Designing an antibody against an AMMECR1 domain

The target is an AMMECR1 domain-containing protein from Eumetazoa, its residues named without a prefix: MNCYRNTNRQIVQHNGYKRRIISKDMAFYCFDMLASHLYRVKEPSRPHFTNDSFPLFVTWKIGHDRRLRGCIGTFSTMPLHAGLKEYTLSSALRDSRFAPITKDELANLHCSVSLLTNFEEGVNCVDWEIGVHGIRIEFYNEKGHKRTATYLPEVAKEQGWTQIQTIDSLLRKGGYKAPISPEMRNTVKVTRYQSEKVTVSYNEFMAAKQRPT

The starting antibody Fv, numbered sequentially along its heavy (H:) and light (L:) chains: VH: EVQLQESGPSLVKPSQTLSLTCSVTGDSITSDIWSWIRKFPGNKLEYMGYIDSSGKTNYHPSLKSRISITRDTSKNQHYLQLSSVTTEDTATYYCANLNNGYWGEGTLVTVSA VL: DIVLTQSPATLSVTPGDSVSLSCRASQSVLDLLHWYQQKSHESPRLLIKYASILESGIPSRFSGSGSGTDFTLSINSVETEDFGMYFCQQNYSRLRTFGGGTKLEIK

Predicted structure:
């Protein structure tokens, strides 16, 4: 998933239990927010799903071949209701790679919501599973400056990297320029996390909107 | 310089709860991962579990029903509780930071009627 | 559990001898294998970290080698203060484990 990332850095607090938070209602809310904006009508009412705080991404794809149409999100935690509203509109209207989404496109859209969940501190820099976890590293560069860098869960698997290769790539991404030793890797603080994702089509949104009660 | 010191009773009766304190100086217990290890007669070492920088714990499966690791960040201490002890729990107990190889002095706990 | 098997269980040597201690892991631990010395009534002392890196303050007669599953601690010209127990420890999994130890004793 190619998404623009917010550069603000914040340590994400994590409860240790695996449970599924994501629901289609979150993506329905994003459709409702976008449609309301595009048709210049009143925003949807407060949603019934949790307002707990998560890092999140909203993705728009278009057409039968599901081409990327916009994707913006943040690794900072945000209350879910405000975060989904903000990133729905940002990803649809203010992704600089694309022209703003128009109301004529609405019927051909697919909306994905990704929540980043299950943040856990690793006991070492390889205490995470390729294909399951994204990772965020925190380290001090060769000049003593604190730096961070992050990969989403799919990156290491798509690149065919080992855990060590992924850490070394992430150190370079974060600006570490000296040779990377095992002692350097031991200083790296690793946080592992997972993502939950749901995708709905405009047709699914419209069907849900017409449902009684 | 980081230093670790175990404290607590040296004698515990069967069926009671073993309670030990690890006092840490020279580093914050919220900056790293802190472990408990015990050494049995015969020199066998057993990893018991850890508490991480956020206060989350992970325990050896064989001890999971009897062990609790907690902390008090204002005192910079972490604690081991092992319930329902038997004579087989007689060991020297260590607290440690295994990422850096720092160990406490150890404290012998004997479980005896 | 990652089982670390140390051999031999006991080495009897004369000061000045050179020795090698083996640690074999039941699965790869990469280079996240450490060697400790423990003398009677003392805490473990870290000798070698990451399979081959000598800890600061440890005499250069100690060295480590290996990766994956097979690891060796070597002592070149054993000195009288070297007698005691030696353990390997893997820091790879959340459930850290220790080898059964090798006792280095005077012949």
């Amino acid at each position: 998933m190619n998404c623009y990332r917010n550069t603000n850095r914040q340590i994400v607090q994590h409860n240790g239990y695996k449970r599924r938070i994501i629901s289609k209602d979150m993506a329905f809310y994003c459709f409702d927010m976008l449609a309301s904006h595009l048709y210049r009508v009143k925003e949807p009412s407060r949603p019934h799903f949790t307002n707990d705080s998560f890092p999140l991404f909203v993705t728009w794809k278009i057409g039968h071949d599901r081409r990327l149409r916009g994707c913006i999100g943040t690794f900072s935690t945000m209350p879910l209701h405000a975060g989904l509203k903000e990133y729905t509109l940002s990803s649809a209207l203010r992704d600089s790679r694309f022209a703003p989404i128009t109301k004529d496109e609405l019927a051909n859209l697919h909306c994905s919501v990704s929540l980043l969940t299950n943040f856990e501190e690793g006991v070492n820099c390889v205490d995470w599973e390729i294909g399951v976890h994204g990772i965020r590293i925190e380290f001090y560069n060769e000049k003593g400056h604190k730096r961070t860098a992050t990969y989403l869960p799919e990156v290491a698997k798509e690149q065919g990297w080992t855990q060590i290769q992924t850490i070394d790539s992430l150190l370079r991404k974060g600006g570490y320029k000296a040779p990377i030793s095992p002692e350097m890797r031991n200083t790296v603080k690793v946080t592992r996390y997972q993502s939950e994702k749901v995708t709905v089509s405009y047709n699914e949104f419209m069907a849900a909107k017409q449902r009684p009660t | 310089e980081v230093q670790l010191q175990e404290s607590g009773p040296s004698l515990v009766k069967p069926s009671q709860t073993l309670s030990l304190t690890c006092s840490v100086t020279g580093d914050s217990i919220t900056s790293d991962i802190w472990s408990w290890i015990r050494k049995f007669p015969g020199n066998k070492l057993e990893y018991m579990g850890y508490i991480d920088s956020s206060g989350k714990t992970n325990y050896h499966p064989s001890l999971k029903s009897r062990i609790s690791i907690t902390r008090d960040t204002s005192k910079n201490q972490h604690y081991l509780q092992l319930s329902s002890v038997t004579t087989e729990d007689t060991a020297t107990y260590y607290c440690a930071n295994l990422n850096n190889g720092y160990w406490g002095e150890g404290t012998l706990v004997t479980v005896s009627a | 559990d990652i089982v670390l098997t140390q051999s031999p269980a006991t080495l009897s040597v004369t000061p000045g001898d050179s020795v090698s201690l083996s640690c074999r892991a039941s699965q790869s631990v990469l280079d996240l294998l450490h060697w400790y010395q423990q003398k009677s009534h003392e805490s473990p002392r870290l000798l070698i970290k990451y399979a081959s890196i000598l800890e600061s303050g440890i005499p250069s007669r100690f060295s480590g080698s290996g990766s994956g599953t097979d690891f060796t601690l070597s002592i070149n010209s054993v000195e009288t203060e070297d007698f005691g127990m030696y353990f390997c420890q893997q820091n790879y999994s959340r459930l850290r484990t220790f080898g059964g130890g090798t006792k280095l004793e005077i012949k």

All structures here are computer models, and their binding effects are predicted rather than measured.

Give me a call on methionine in place of H:Lys56, isoleucine in place of L:Tyr92 and leucine in place of L:Ser93: keep, cut, or indifferent?

Prediction: Cut; binding worsens sharply. In the starting design, L:Tyr92 rests against Val126 and hydrogen-bonds to Asn124 through its backbone, L:Ser93 grazes Val123, and H:Lys56 has no stable partner. The variant has no reliable placement on the target, so its contacts cannot explain the loss.

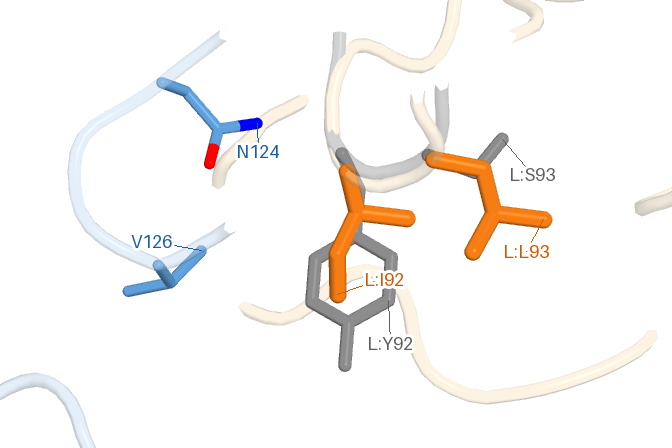
Isoleucine at L:92 and leucine at L:93 are overlaid on the earlier pose near Asn124 and Val126, with old side chains gray, new ones orange and target residues blue. These views use one predicted model apiece and draw its polar contacts as dashes; the text follows the consensus of the predictions, so the two can differ.

What happens to affinity for the target when asparagine is introduced in place of H:Asp52?

Prediction: Affinity rises. The aspartate, in the second heavy-chain loop, presses against Glu121, putting negative charge beside negative charge. Asparagine keeps the shape and the contact while probably relieving the repulsion. Although H:Ile33 loses touch with Glu121, this becomes the working design.

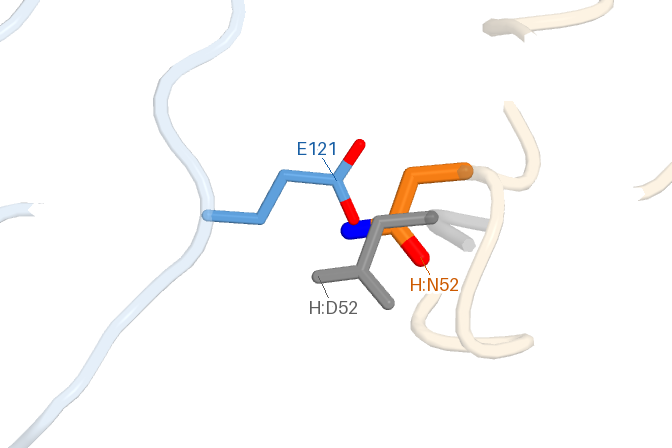
Asparagine replaces H:Asp52 beside Glu121.

With tryptophan in place of H:Tyr50, lysine in place of H:Ser54 and leucine in place of L:Tyr50, would binding suffer?

Prediction: No, binding would improve. Tryptophan covers Val123 as tyrosine did, with a broader ring. Lysine lies against the oppositely charged Glu121, which serine only brushed, while H:Asn52 draws back. Leucine gives up a hydrogen bond to Asn186 but still sits on the helix bearing Pro182, Glu183 and Asn186.

Elsewhere, H:Asp32 gains a salt bridge to Lys189, L:Leu32 meets Asn124, and L:Arg96 bonds to the Val123 backbone. No single substitution can claim the gain, and all three enter the working design.

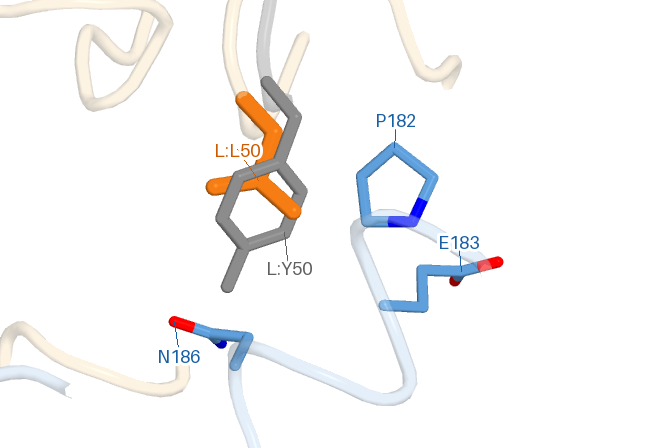
Leucine replaces L:Tyr50 beside Pro182, Glu183 and Asn186.

Keep, cut, or indifferent: glutamine in place of H:Trp50, serine in place of L:Lys49 and tyrosine in place of L:Arg96?

Prediction: Cut; binding is far weaker, and the model finds no convincing complex. H:Trp50 and L:Arg96 both hold Val123 in the working design, while the framework residue L:Lys49 forms a salt bridge with Glu183. Disturbing both patches together may be too much.

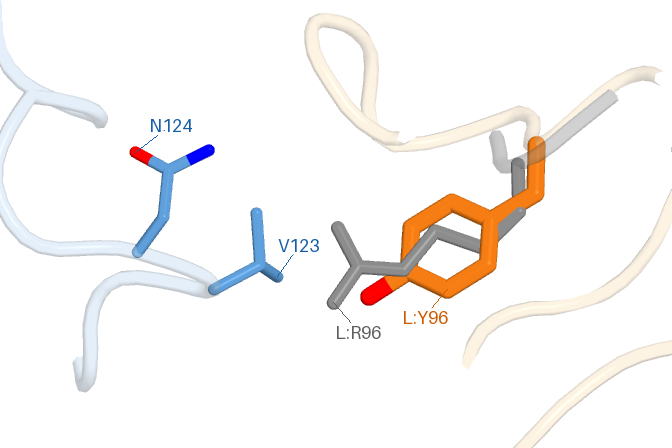
Tyrosine at L:96 is overlaid on the earlier pose near Val123 and Asn124.

What happens to affinity with tyrosine in place of H:Trp50, threonine in place of H:Asn52 and tyrosine in place of L:Leu50?

Prediction: Affinity falls steeply. The restored tyrosines touch Val123 and hydrogen-bond to Asn186, respectively, and threonine bonds to Glu121. However, packing is lost between L:Arg96 and Val123, L:Leu32 and Asn124, H:Lys54 and Glu121, and L:50 and Glu183. The new hydrogen bonds may not repay a looser fit, and the working design stands.

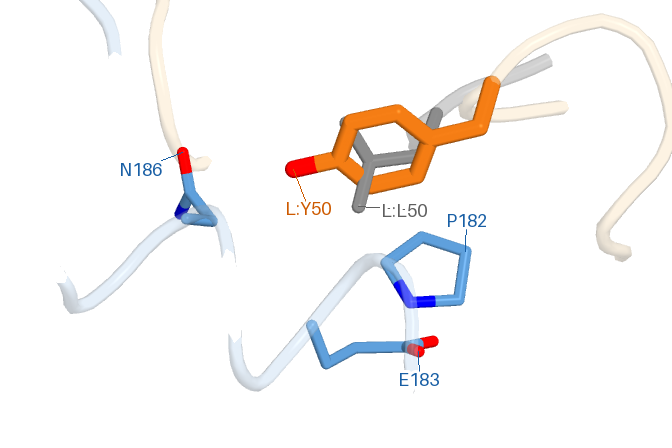
Tyrosine replaces L:Leu50 near Pro182, Glu183 and Asn186.

With isoleucine in place of H:Thr30, alanine in place of H:Ser31 and tyrosine in place of L:Leu50, would binding suffer?

Prediction: Yes, badly, and the variant is dropped. Its placement is uncertain. H:Thr30 has no lasting contact to lose and H:Ser31 only skims Lys189, so suspicion falls on replacing the leucine against the helix, though this round does not isolate it.

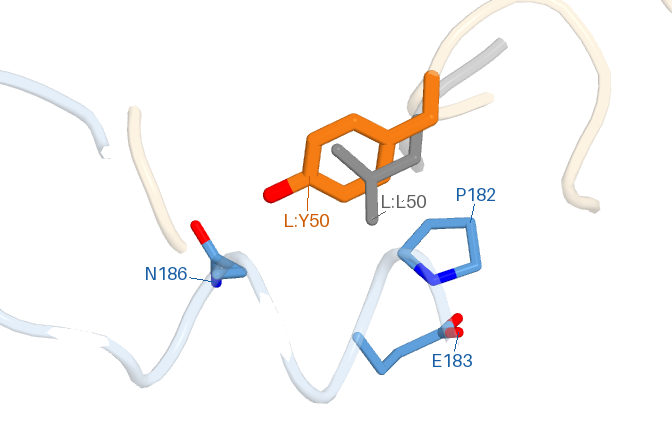
Tyrosine is shown at L:50 with Pro182, Glu183 and Asn186.

Your call on glutamate in place of L:Leu30, tyrosine in place of L:Leu50 and isoleucine in place of L:Asn91: keep, cut, or indifferent?

Prediction: Cut; binding worsens greatly. Tyrosine retains the helix contacts, and isoleucine retains the backbone bond to Asn124. But where L:Leu30 nestles against Val126, glutamate only grazes it, along with Gln163 and Ile164. A charge plausibly suits this nonpolar spot poorly. L:Arg96 also loses its bond to Val123.

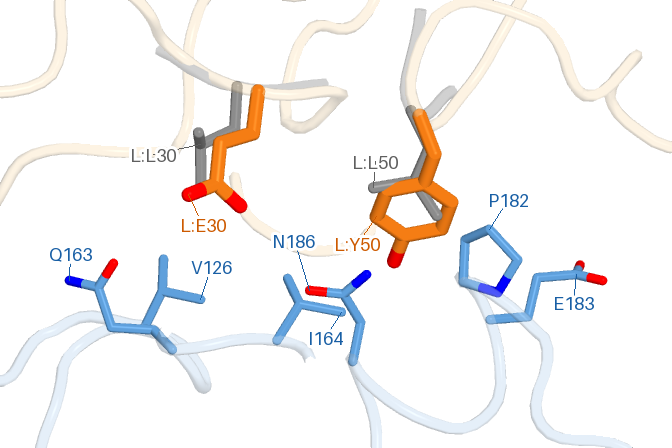
Tyrosine at L:50 and glutamate at L:30 appear with Val126, Gln163, Ile164, Pro182, Glu183 and Asn186.

How does affinity respond to serine in place of L:Leu32, lysine in place of L:Asn91 and leucine in place of L:Arg96?

Prediction: Affinity plunges, with no dependable bound structure. The original residues all meet one target loop: L:Leu32 and L:Asn91 at Asn124, and L:Arg96 at Val123. Serine has less reach than leucine, and leucine cannot donate arginine's side-chain hydrogen bond, so that grip probably loosens. The working design stays.

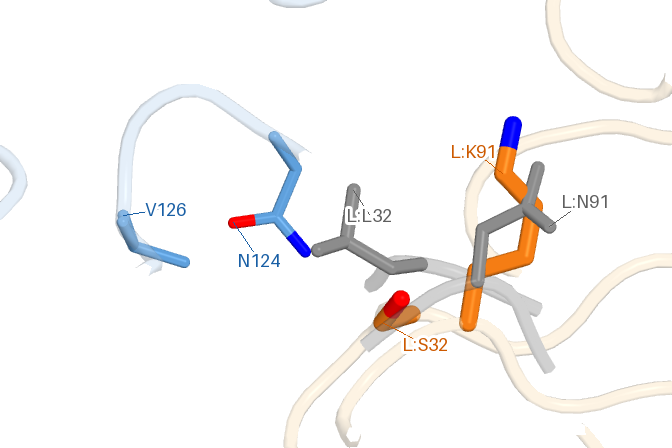
Serine at L:32 and lysine at L:91 are overlaid on the earlier pose near Asn124 and Val126.

If aspartate stood in place of H:Ser31, would binding suffer?

Prediction: No, it would hold about steady. The faint contact with Lys189 becomes a backbone hydrogen bond, and H:Asn52 bonds to Glu121. The added charge forms no salt bridge, which may be why it earns nothing. Serine stays.

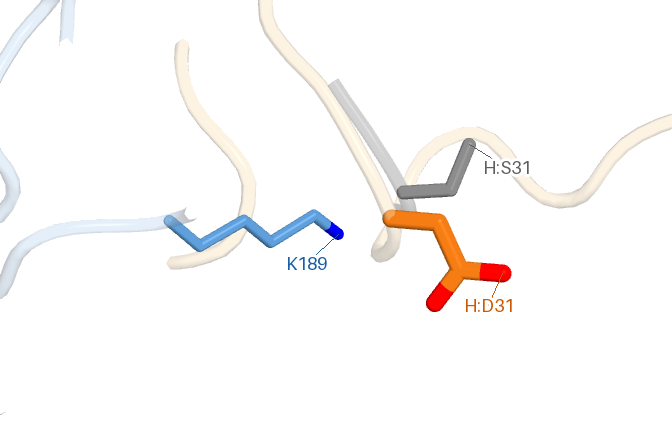
Aspartate replaces H:Ser31 near Lys189.

Keep, cut, or indifferent: aspartate in place of H:Asn52, threonine in place of L:Leu30 and aspartate in place of L:Tyr92?

Prediction: Cut; binding is much worse, and no trustworthy pose emerges. The heavy-chain substitution restores the negative charge beside Glu121. The others shorten the side chains covering Val126 and add an acid to a binder facing an already acidic loop. Each could contribute.

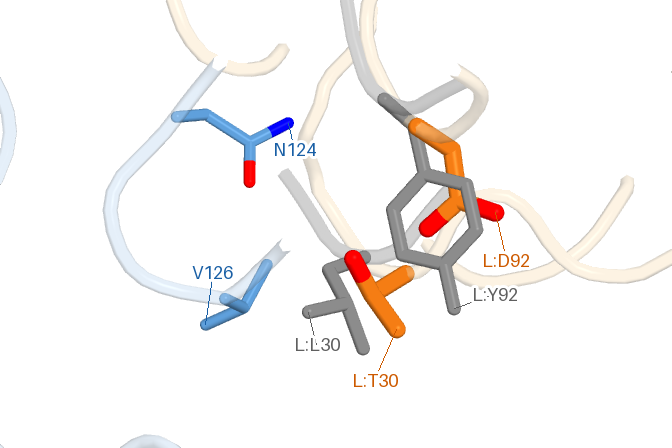
Aspartate at L:92 and threonine at L:30 are overlaid on the earlier pose near Asn124 and Val126.

What happens to affinity when asparagine is introduced in place of H:Asp32?

Prediction: Affinity barely moves. The salt bridge to Lys189 disappears and H:Lys54 leaves Glu121, while H:Asn52 bonds to Glu121 and H:Asn99 to the Val123 backbone. Either the bridge is worth little or these bonds compensate. The working design keeps aspartate.

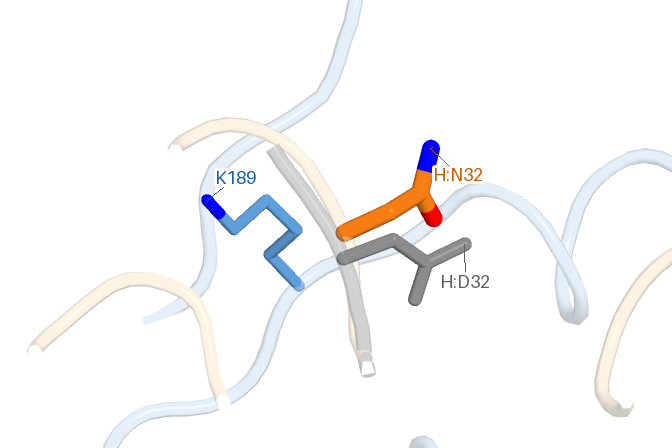
Asparagine replaces H:Asp32 near Lys189.

Would binding suffer with leucine in place of H:Ile33, tyrosine in place of H:Lys54 and threonine in place of L:Leu50?

Prediction: Yes, severely, so the variant is set aside. The outgoing residues lie against Val123, Glu121 and the helix, respectively. The substitutions reshape a nonpolar contact, remove a complementary charge and shrink the helix contact, but without a credible pose their effects cannot be separated.

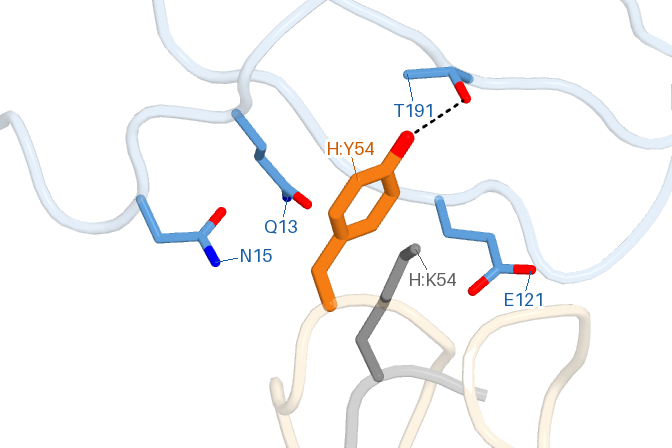
Tyrosine replaces H:Lys54, drawn with Gln13, Asn15, Glu121 and Thr191.

Give me a call on aspartate in place of H:Ser31, arginine in place of L:Leu50 and serine in place of L:Arg96: keep, cut, or indifferent?

Prediction: Cut; binding drops heavily, and the antibody finds no settled position. The aspartate near Lys189 is neutral alone, which points toward the light chain. Arginine may fit the helix less well than leucine, and serine is probably too short to reach Val123.

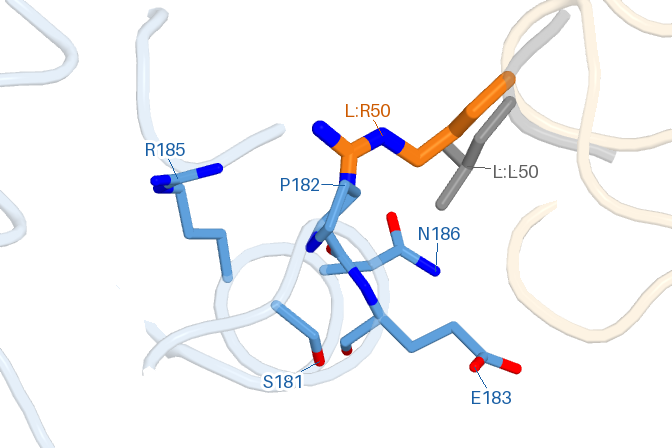
Arginine at L:50 is overlaid on the earlier pose near Ser181, Pro182, Glu183, Arg185 and Asn186.

What happens to affinity with tyrosine in place of H:Ser53, threonine in place of L:Arg94 and glutamine in place of L:Arg96?

Prediction: Affinity falls a long way, and the modelled complex is unreliable. In the working design, H:Ser53 hydrogen-bonds to Glu121, L:Arg94 forms salt bridges with Glu120 and Asp127 despite nearby Arg192, and both binder arginines touch Val123. Removing their charge from this acidic loop is a likely cost, and nothing is carried forward.

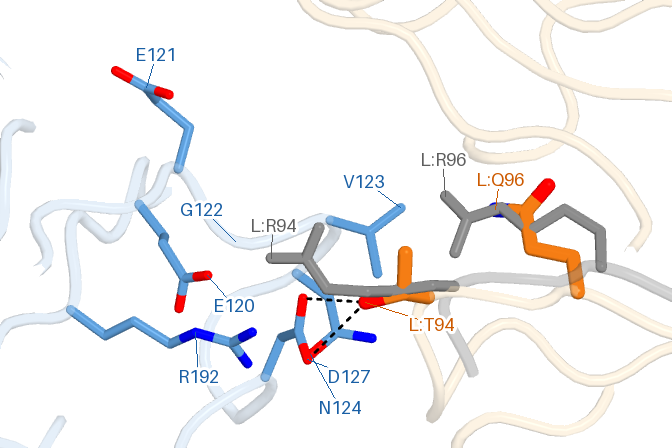
Threonine at L:94 and glutamine at L:96 appear with Glu120 through Asn124, Asp127 and Arg192.

With asparagine in place of H:Asp32, valine in place of L:Ile53 and lysine in place of L:Tyr92, would binding suffer?

Prediction: No, binding would improve, and all three are kept. Valine preserves the contact with Glu183. Lysine preserves both the backbone bond to Asn124 and the packing on Val126, and its charge may suit the acidic surroundings. The Lys189 salt bridge goes, while hydrogen bonds form from H:Asn52 to Glu121 and from H:Asn99 to Val123 and Asn186. Since the H:32 substitution is neutral alone, the gain probably involves the light-chain pair.

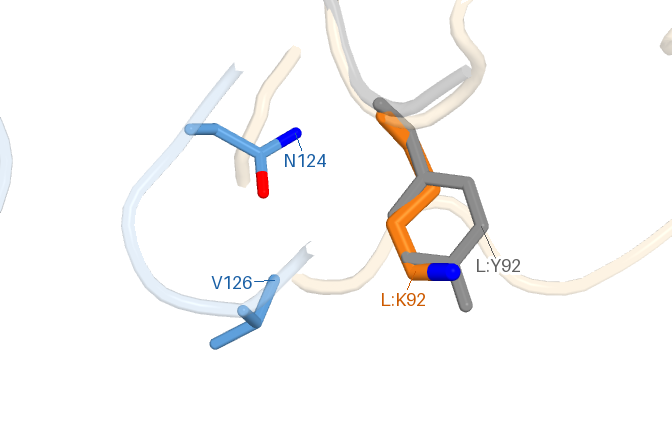
Lysine replaces L:Tyr92 beside Asn124 and Val126.

This is the best design, predicted to bind far better than the start, though with only moderate confidence in its interface: VH: EVQLQESGPSLVKPSQTLSLTCSVTGDSITSNIWSWIRKFPGNKLEYMGWINSKGKTNYHPSLKSRISITRDTSKNQHYLQLSSVTTEDTATYYCANLNNGYWGEGTLVTVSA VL: DIVLTQSPATLSVTPGDSVSLSCRASQSVLDLLHWYQQKSHESPRLLIKLASVLESGIPSRFSGSGSGTDFTLSINSVETEDFGMYFCQQNKSRLRTFGGGTKLEIK

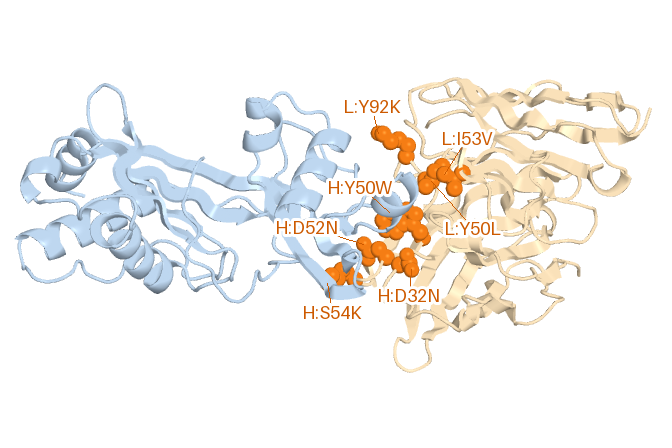
The final complex shows the target in pale blue, the binder in pale orange and side chains changed from the start as orange spheres.

So what does this target want? The predictions favor a close hold on its loop from Glu120 to Asp127. Glu121 takes uncharged hydrogen-bonding partners at H:Asn52 and H:Ser53, while Glu120 and Asp127 pair with L:Arg94. Val123 takes the bulk of H:Ile33 and H:Trp50, together with L:Arg96, which also bonds to its backbone. Asn124 meets L:Leu32 and the backbone at L:91 and L:92, and Val126 suits the long carbon chains of L:Leu30 and L:Lys92.

On the helix, the models favor leucine at L:50, lysine at L:49 opposite Glu183, and hydrogen bonds from H:Asn99 and H:Asn100 to Asn186. A salt bridge to Lys189 appears optional.

The predictions argue against acids beside Glu121 or Val126, and against replacing L:Arg96 or L:Leu50. Only the warning about Glu121 rests on a lone substitution; the others come from combined changes and are less certain.